The target was the Alr0964 protein from Cyanobacteriota, or possibly one domain of it: MEPDKLIQAFTQVVRNQDYVFSPEAIVAIPELLNELAQLETQPPDLFAEAIRQWYLDYEDVRDAVLIEEREIEKVSKSKPEIQENTQENRYRVVQDELKRLQETKTSNNQTKQP

The starting binder was a nanobody (VHH): EVQLLESGGGEVQPGGSLRLSCAASGFTFRLSGMSWYRQAPGKQREWVSTILRRGFASYAESVKGRFTISRDNAKNTLYLQMSSLRAEDTAVYYCAKAVPLEIGGETVLKIYWGQGTLVTVKP

Predicted structure:
Amino acid sequence: MEPDKLIQAFTQVVRNQDYVFSPEAIVAIPELLNELAQLETQPPDLFAEAIRQWYLDYEDVRDAVLIEEREIEKVSKSKPEIQENTQENRYRVVQDELKRLQETKTSNNQTKQP
Amino acid sequence: EVQLLESGGGEVQPGGSLRLSCAASGFTFRLSGMSWYRQAPGKQREWVSTILRRGFASYAESVKGRFTISRDNAKNTLYLQMSSLRAEDTAVYYCAKAVPLEIGGETVLKIYWGQGTLVTVKP
Repeated sequence: MEPDKLIQAFTQVVRNQDYVFSPEAIVAIPELLNELAQLETQPPDLFAEAIRQWYLDYEDVRDAVLIEEREIEKVSKSKPEIQENTQENRYRVVQDELKRLQETKTSNNQTKQP
Repeated sequence: EVQLLESGGGEVQPGGSLRLSCAASGFTFRLSGMSWYRQAPGKQREWVSTILRRGFASYAESVKGRFTISRDNAKNTLYLQMSSLRAEDTAVYYCAKAVPLEIGGETVLKIYWGQGTLVTVKP
């Protein structure tokens, strides 16, 4: 349960709070993606721990994830019938959102258009 | 050209110990998570253990408390210390490295395996 909550929280931070990702964090996203790719078929604690150890180096990301975990916990307690039981896509979604974030930040830095 | 070479297998009595090694080349070992798998005769290959680049490790329930995964980044070598071996641990053991590939905007995995090292625990 806790691994799924962490993955969900991180995904929402990546999706909704791009401003907490420093340039150093953005440059480090490919490293995280490489690590996560092999973990999709392994127990979810490894996937979640790889994410946790990655963001411990990026304090603004870490703090945003901790806040989001608390918000997910509150929703889960007050509306247990709506809990997100989404093992099937969760690993793929977080990787897709990380790729989107990286592409968005790289394109903005270039400021060129086709 | 990821290359993985397992060694250290052999025959042991129940309760015995072995240490497997996996020599790795063709990628940046210290930045990679690494895994051990095993395949017993007539069975599917099963995950045994994974160690992340920063040392966090997880284990299959069947080996937890008996096996220890470790790495030596200076030697590009992955280890599996096996203790309290049982007959059901008899298998060919493989180290593994997954490499993500970008194909058509999607990420697919290519898994490189070594040739394996046989561990036989006598009945």

The site was a largely helical surface, including a loop at target Q42 and P43. The nanobody's CDR2 lay against target L39, L46 and nearby acidic residues, while its framework residue W47 met the loop. CDR1 and CDR3 flanked target Q38, and CDR3 also reached target N34, A37 and K99. Residues are numbered sequentially along each chain, without an antibody numbering scheme. All structures and rankings were computed, and none was measured.

## Candidate 1: positions 50 and 102

The pair T50->V + E102->D ranked far worse than the starting design. In CDR2, T50 had hydrogen-bonded to target Q42 and rested against target L46, while E102 in CDR3 had formed a salt bridge with target K99. Valine keeps threonine's shape but lacks its hydroxyl, and aspartate keeps glutamate's charge but has less reach. Either change could have removed a polar contact, but the variant could not be placed reliably on the target, and the two effects could not be separated.

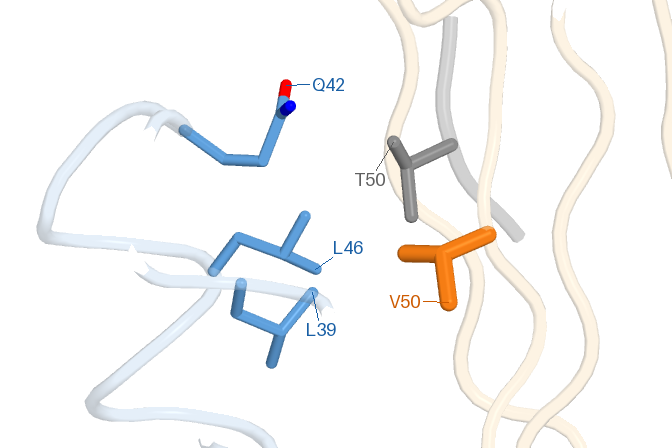
The T50->V substitution near target L39, Q42 and L46, with the old side chain in gray, the new one in orange and target residues in blue. These views use one predicted model apiece and draw its polar contacts as dashes; the text counts only contacts that most of the models share.

## Candidate 2: position 56

With F56->E, the design ranked far worse than the start. The phenylalanine ring in CDR2 had lain against target L46 and E49, and no dependable binding arrangement was predicted for its replacement. Glutamate probably both removed nonpolar cover from the leucine and brought a negative charge to an acidic patch.

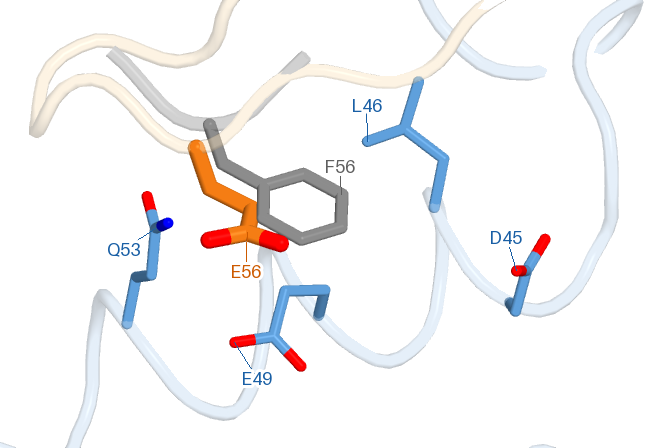
The F56->E substitution beside target D45, L46, E49 and Q53.

## Candidate 3: positions 52 and 56

Combining L52->W + F56->Y in CDR2 gave a design that ranked worse than the start. Binder L52 had nestled among target E35, L39, L46, E49 and A50, with binder F56 alongside. Tryptophan is much bulkier than leucine, and tyrosine adds a hydroxyl, so crowding was a plausible cause. The variant's placement was uncertain, however, and neither substitution was tested alone.

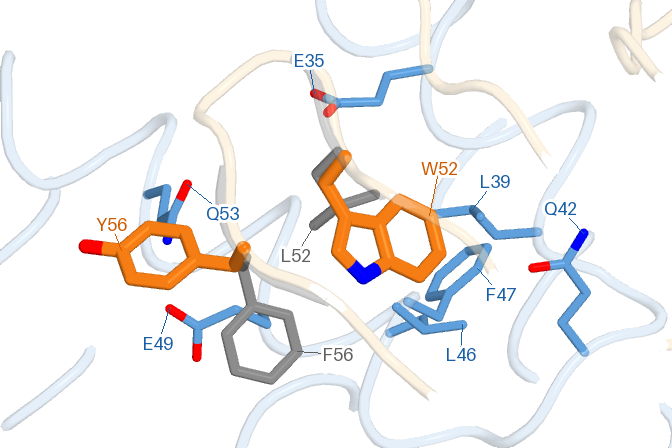
The L52->W + F56->Y variant laid onto the earlier design's pose, among target residues including L39, L46 and E49.

## Candidate 4: position 109

The substitution L109->V ranked far better than the start and was carried forward in the best design so far. This CDR3 residue touched target A37 both before and after, and the gains appeared elsewhere. Binder R53 made a backbone hydrogen bond to target E35, binder K97 hydrogen-bonded to target N34, and binder T107 settled against target Q95. The shorter, beta-branched valine may have let the surrounding loops sit more closely on the target.

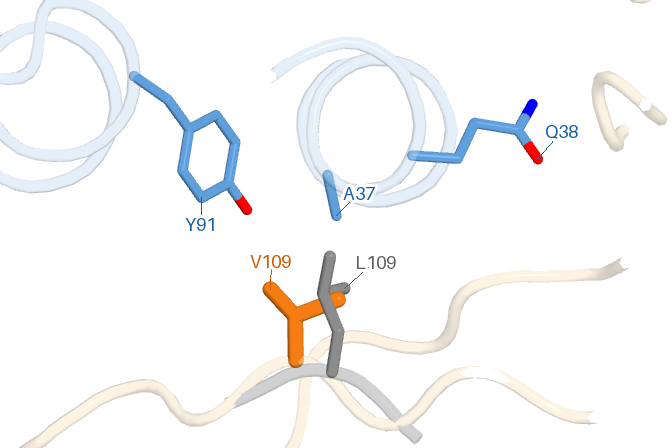
The L109->V substitution with target A37, Q38 and Y91.

## Candidate 5: position 53

The candidate carrying R53->L ranked worse than the V109 design. In CDR2, the arginine had formed salt bridges with target E31 and E35. Leucine preserved the packing and backbone hydrogen bond at E35 but could not pair with either charge, and the binder also lost contacts with target N34, Q53 and Q95. A nonpolar side chain seemed poorly suited to these acidic surroundings.

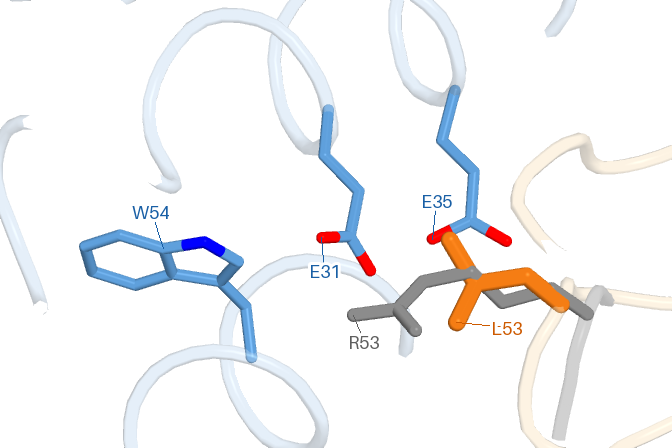
The R53->L substitution near target E31, E35 and W54.

## Candidate 6: position 102

Against the best design so far, E102->I ranked worse. The CDR3 glutamate had paired with target K99, whereas isoleucine found no consistent partner. The likely cost was giving up a charge attraction with no packing in return.

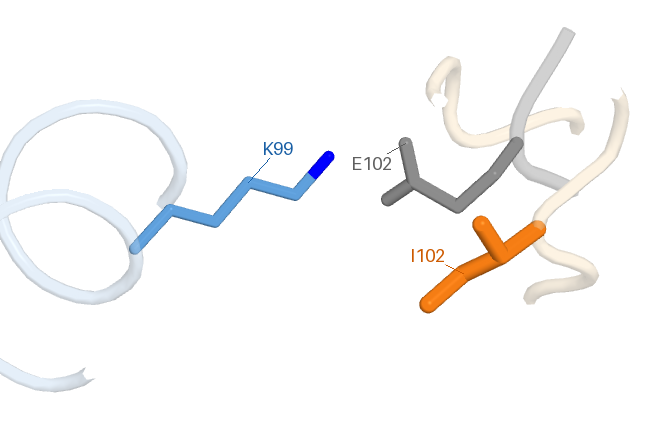
The E102->I substitution and target K99.

## Candidate 7: position 58

The ranking was about unchanged by S58->A, so serine stayed. Alanine at this CDR2 position kept the contact with target L46 but gave up the hydrogen bond to target D45, and binder T107 parted from target Q95. The hydroxyl apparently contributed little, as can happen when water is an equally good partner.

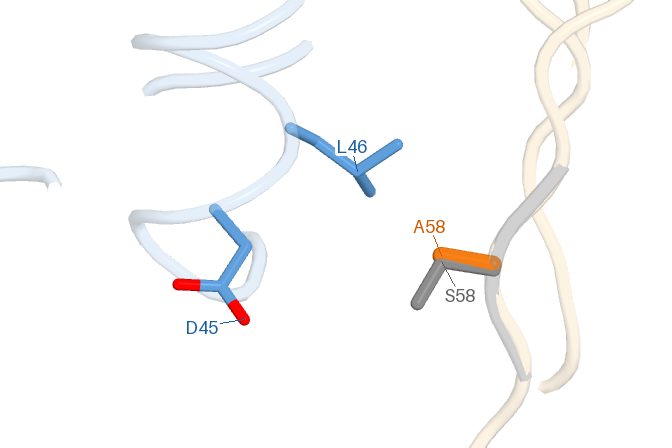
The S58->A substitution beside target D45 and L46.

## Candidate 8: position 33

Introducing G33->Y made the design rank far worse than the best so far. The CDR1 glycine had hydrogen-bonded to target Q38 through its backbone. Tyrosine instead pressed against target E35 and Q38, and the nanobody shifted. Binder S35 lost its hydrogen bond to target Q42, while binder L52 left target E35 and L39 and met target Q53. The ring was probably too large to fit without displacing its neighbors.

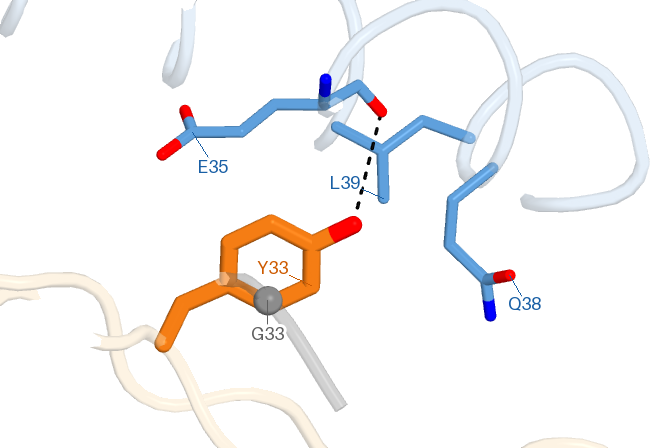
The G33->Y substitution among target E35, Q38 and L39.

## Candidate 9: positions 98 and 99

Together, A98->S + V99->T ranked far worse than the best design so far. In CDR3, A98 had sat against target A37 and Q38, while V99 had only grazed target N34. Both substitutions put a hydroxyl into a small nonpolar side chain, which can be costly to bury or can alter a loop's shape. The prediction yielded no trustworthy complex, so the cause remained open.

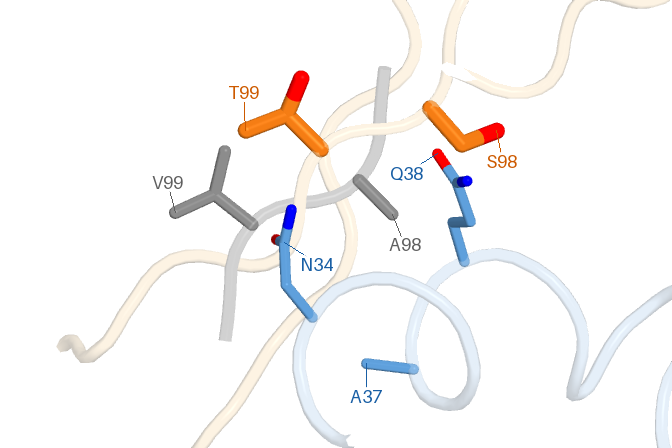
The A98->S + V99->T substitutions near target N34, A37 and Q38.

## Candidate 10: positions 53 and 109

The combination R53->K + V109->L ranked far worse than the best design so far. Lysine lost the arginine's salt bridges to target E31 and E35 and merely brushed target Q53. Leucine still met target A37, but binder L52, P100 and T107 lost their respective contacts with target E35, A37 and Q95. Since this candidate reversed the large gain from L109->V, the leucine was a likely contributor, although the lysine's share was unknown.

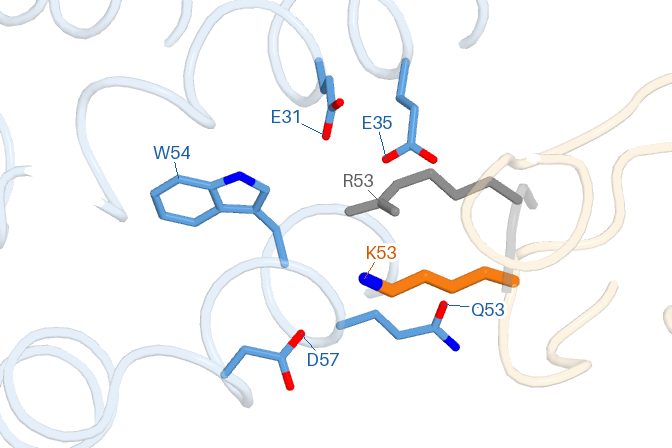
The R53->K substitution with target E31, E35, Q53, W54 and D57.

## Candidate 11: positions 31 and 107

With L31->D + T107->L, the design ranked about level with the best so far, and neither substitution was kept. In CDR1, aspartate replaced packing against target E31 with a nearby like charge. In CDR3, leucine traded threonine's hydrogen bonds to target Q95 and K99 for packing against K99. These positions may have been tolerant, or their effects may have offset each other.

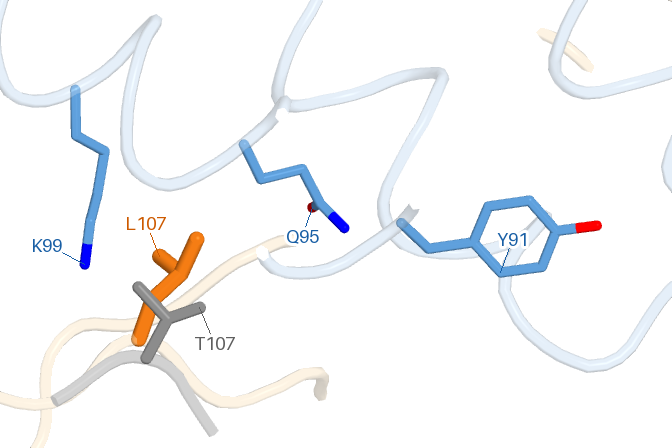
The T107->L substitution near target Y91, Q95 and K99.

## Candidate 12: position 33

The substitution G33->P ranked better and joined V109 in the best design so far. In place of glycine's backbone hydrogen bond to target Q38, proline fitted against target E35, Q38 and L39. Binder S32 gained a hydrogen bond to Q38, and binder T50 and F56 added packing against target Q42 and D45, respectively. Some contacts were lost, including the bond from binder S35 to target Q42. The compact ring plausibly filled space that glycine left empty while also stiffening CDR1.

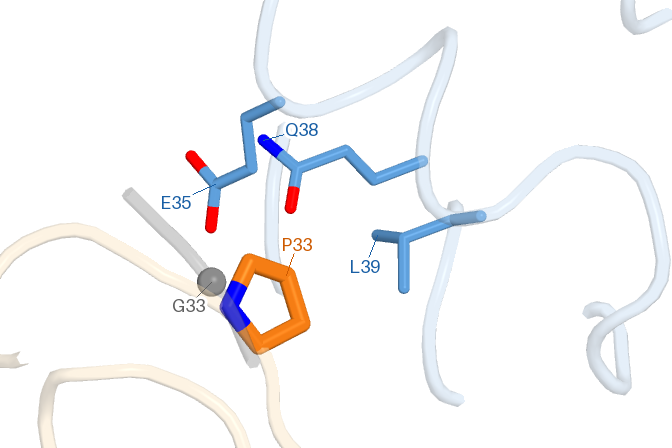
The G33->P substitution among target E35, Q38 and L39.

## Candidate 13: position 33

Compared with the proline design, P33->V ranked worse. Valine touched the same target residues and made a backbone hydrogen bond to Q38, while binder R53 gained contacts with target E35. However, binder S32 and Y37 lost their hydrogen bonds to target Q38 and Q42, and binder F56 came away from target D45. Proline's advantage may therefore have lain in how it shaped the backbone and positioned its neighbors.

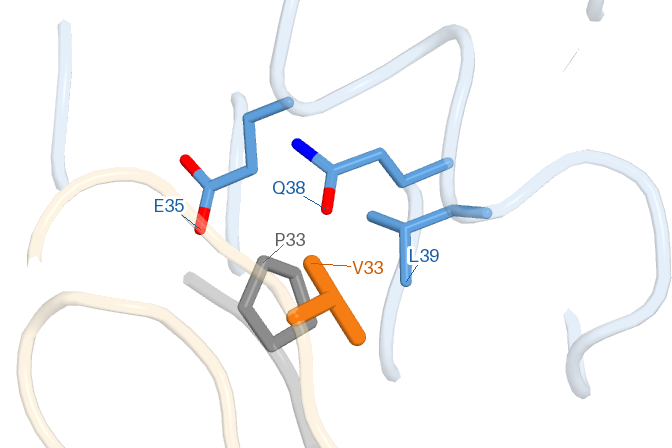
The P33->V substitution among target E35, Q38 and L39.

## Candidate 14: position 31

The candidate with L31->R ranked about the same as the best design so far and was set aside. Leucine in CDR1 had made only glancing contact with target E31, and arginine formed a salt bridge to it. Alongside the earlier aspartate variant, this suggested that charge at binder position 31 mattered little.

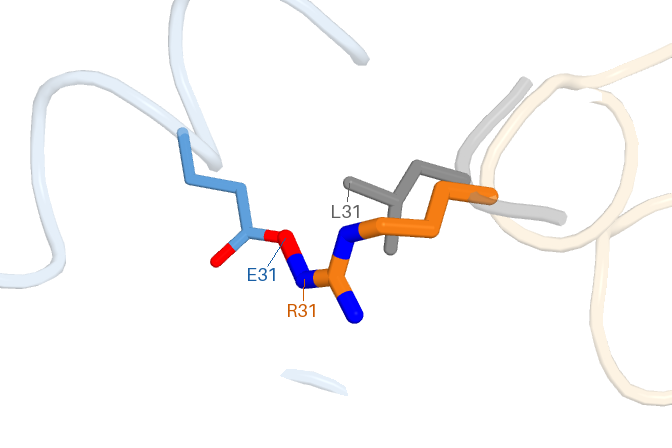
The L31->R substitution and target E31.

## Candidate 15: positions 58 and 100

Pairing S58->K + P100->M produced a design that ranked worse than the best so far. In CDR2, lysine replaced serine's hydrogen bond to target D45 with a salt bridge. In CDR3, methionine kept proline's contact with target A37, left target Q38 and reached target L33 and N34. Elsewhere, hydrogen bonds to Q38 passed from binder S32 and K97 to binder S35 and the P33 backbone. These mixed changes did not explain the outcome, though losing proline's rigidity was one possibility.

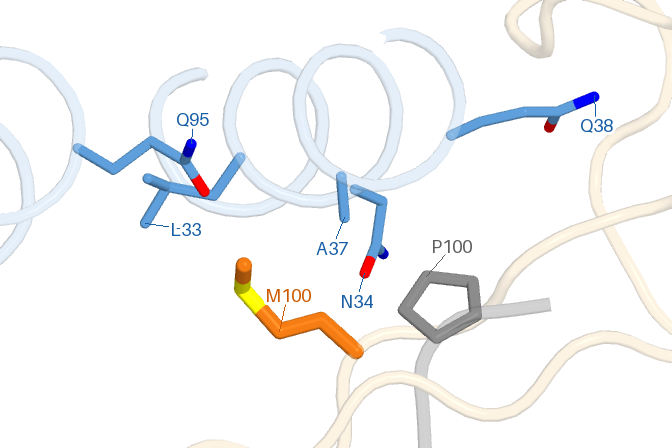
The P100->M substitution with target L33, N34, A37, Q38 and Q95.

## Candidate 16: positions 53 and 54

The CDR2 pair R53->K + R54->S ranked better than the best design so far, and both substitutions were kept. Lysine gave up a salt bridge to target E31 and only skimmed target E35. Serine stayed against target Q53 but lost the salt bridge to target D57, and binder P33 no longer touched target E35. The contacts did not account for the improvement, and neither substitution could be credited alone.

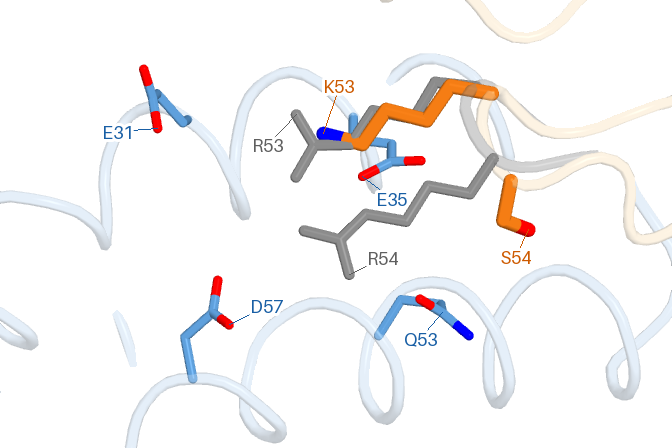
The R53->K + R54->S substitutions near target E31, E35, Q53 and D57.

## The resulting design

The best design overall carried G33->P + R53->K + R54->S + L109->V and ranked far better than the start, with a confidently predicted interface.

Its sequence was: EVQLLESGGGEVQPGGSLRLSCAASGFTFRLSPMSWYRQAPGKQREWVSTILKSGFASYAESVKGRFTISRDNAKNTLYLQMSSLRAEDTAVYYCAKAVPLEIGGETVVKIYWGQGTLVTVKP

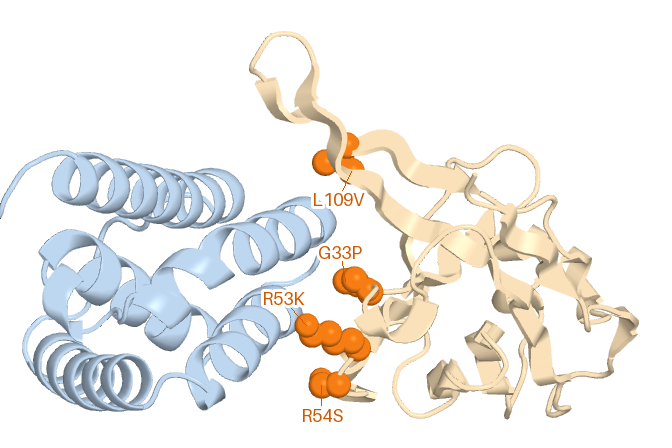
The whole final complex, with the target in pale blue, the binder in pale orange and the side chains that differ from the start as orange spheres.

The predictions favored a binder that covered target L39 and L46 with nonpolar side chains and offered hydrogen bonds to the glutamines beside them. Binder L52 and F56 supplied much of the cover, binder Y37, W47 and T50 bonded to target Q42, and binder K97 bonded to target Q38. Around target A37 and Q38, compact binder residues were preferred. Single substitutions supported proline at 33 and valine at 109, while the case for keeping A98 and P100 rested on paired changes.

Charge preferences depended on position. The predictions favored glutamate over isoleucine at binder 102, and either arginine at 53 or, better, lysine there together with serine at 54. Binder position 31 tolerated varied chemistry, and 58 accepted serine or alanine, so an added salt bridge or hydrogen bond did not by itself signal stronger predicted binding. The clearest choices to avoid in the binder were a bulky aromatic at 33, an acid at 56, and leucine at 53 or 109. Enlarging 52 and 56 together, adding hydroxyls at 98 and 99 together, and combining valine at 50 with aspartate at 102 were also disfavored.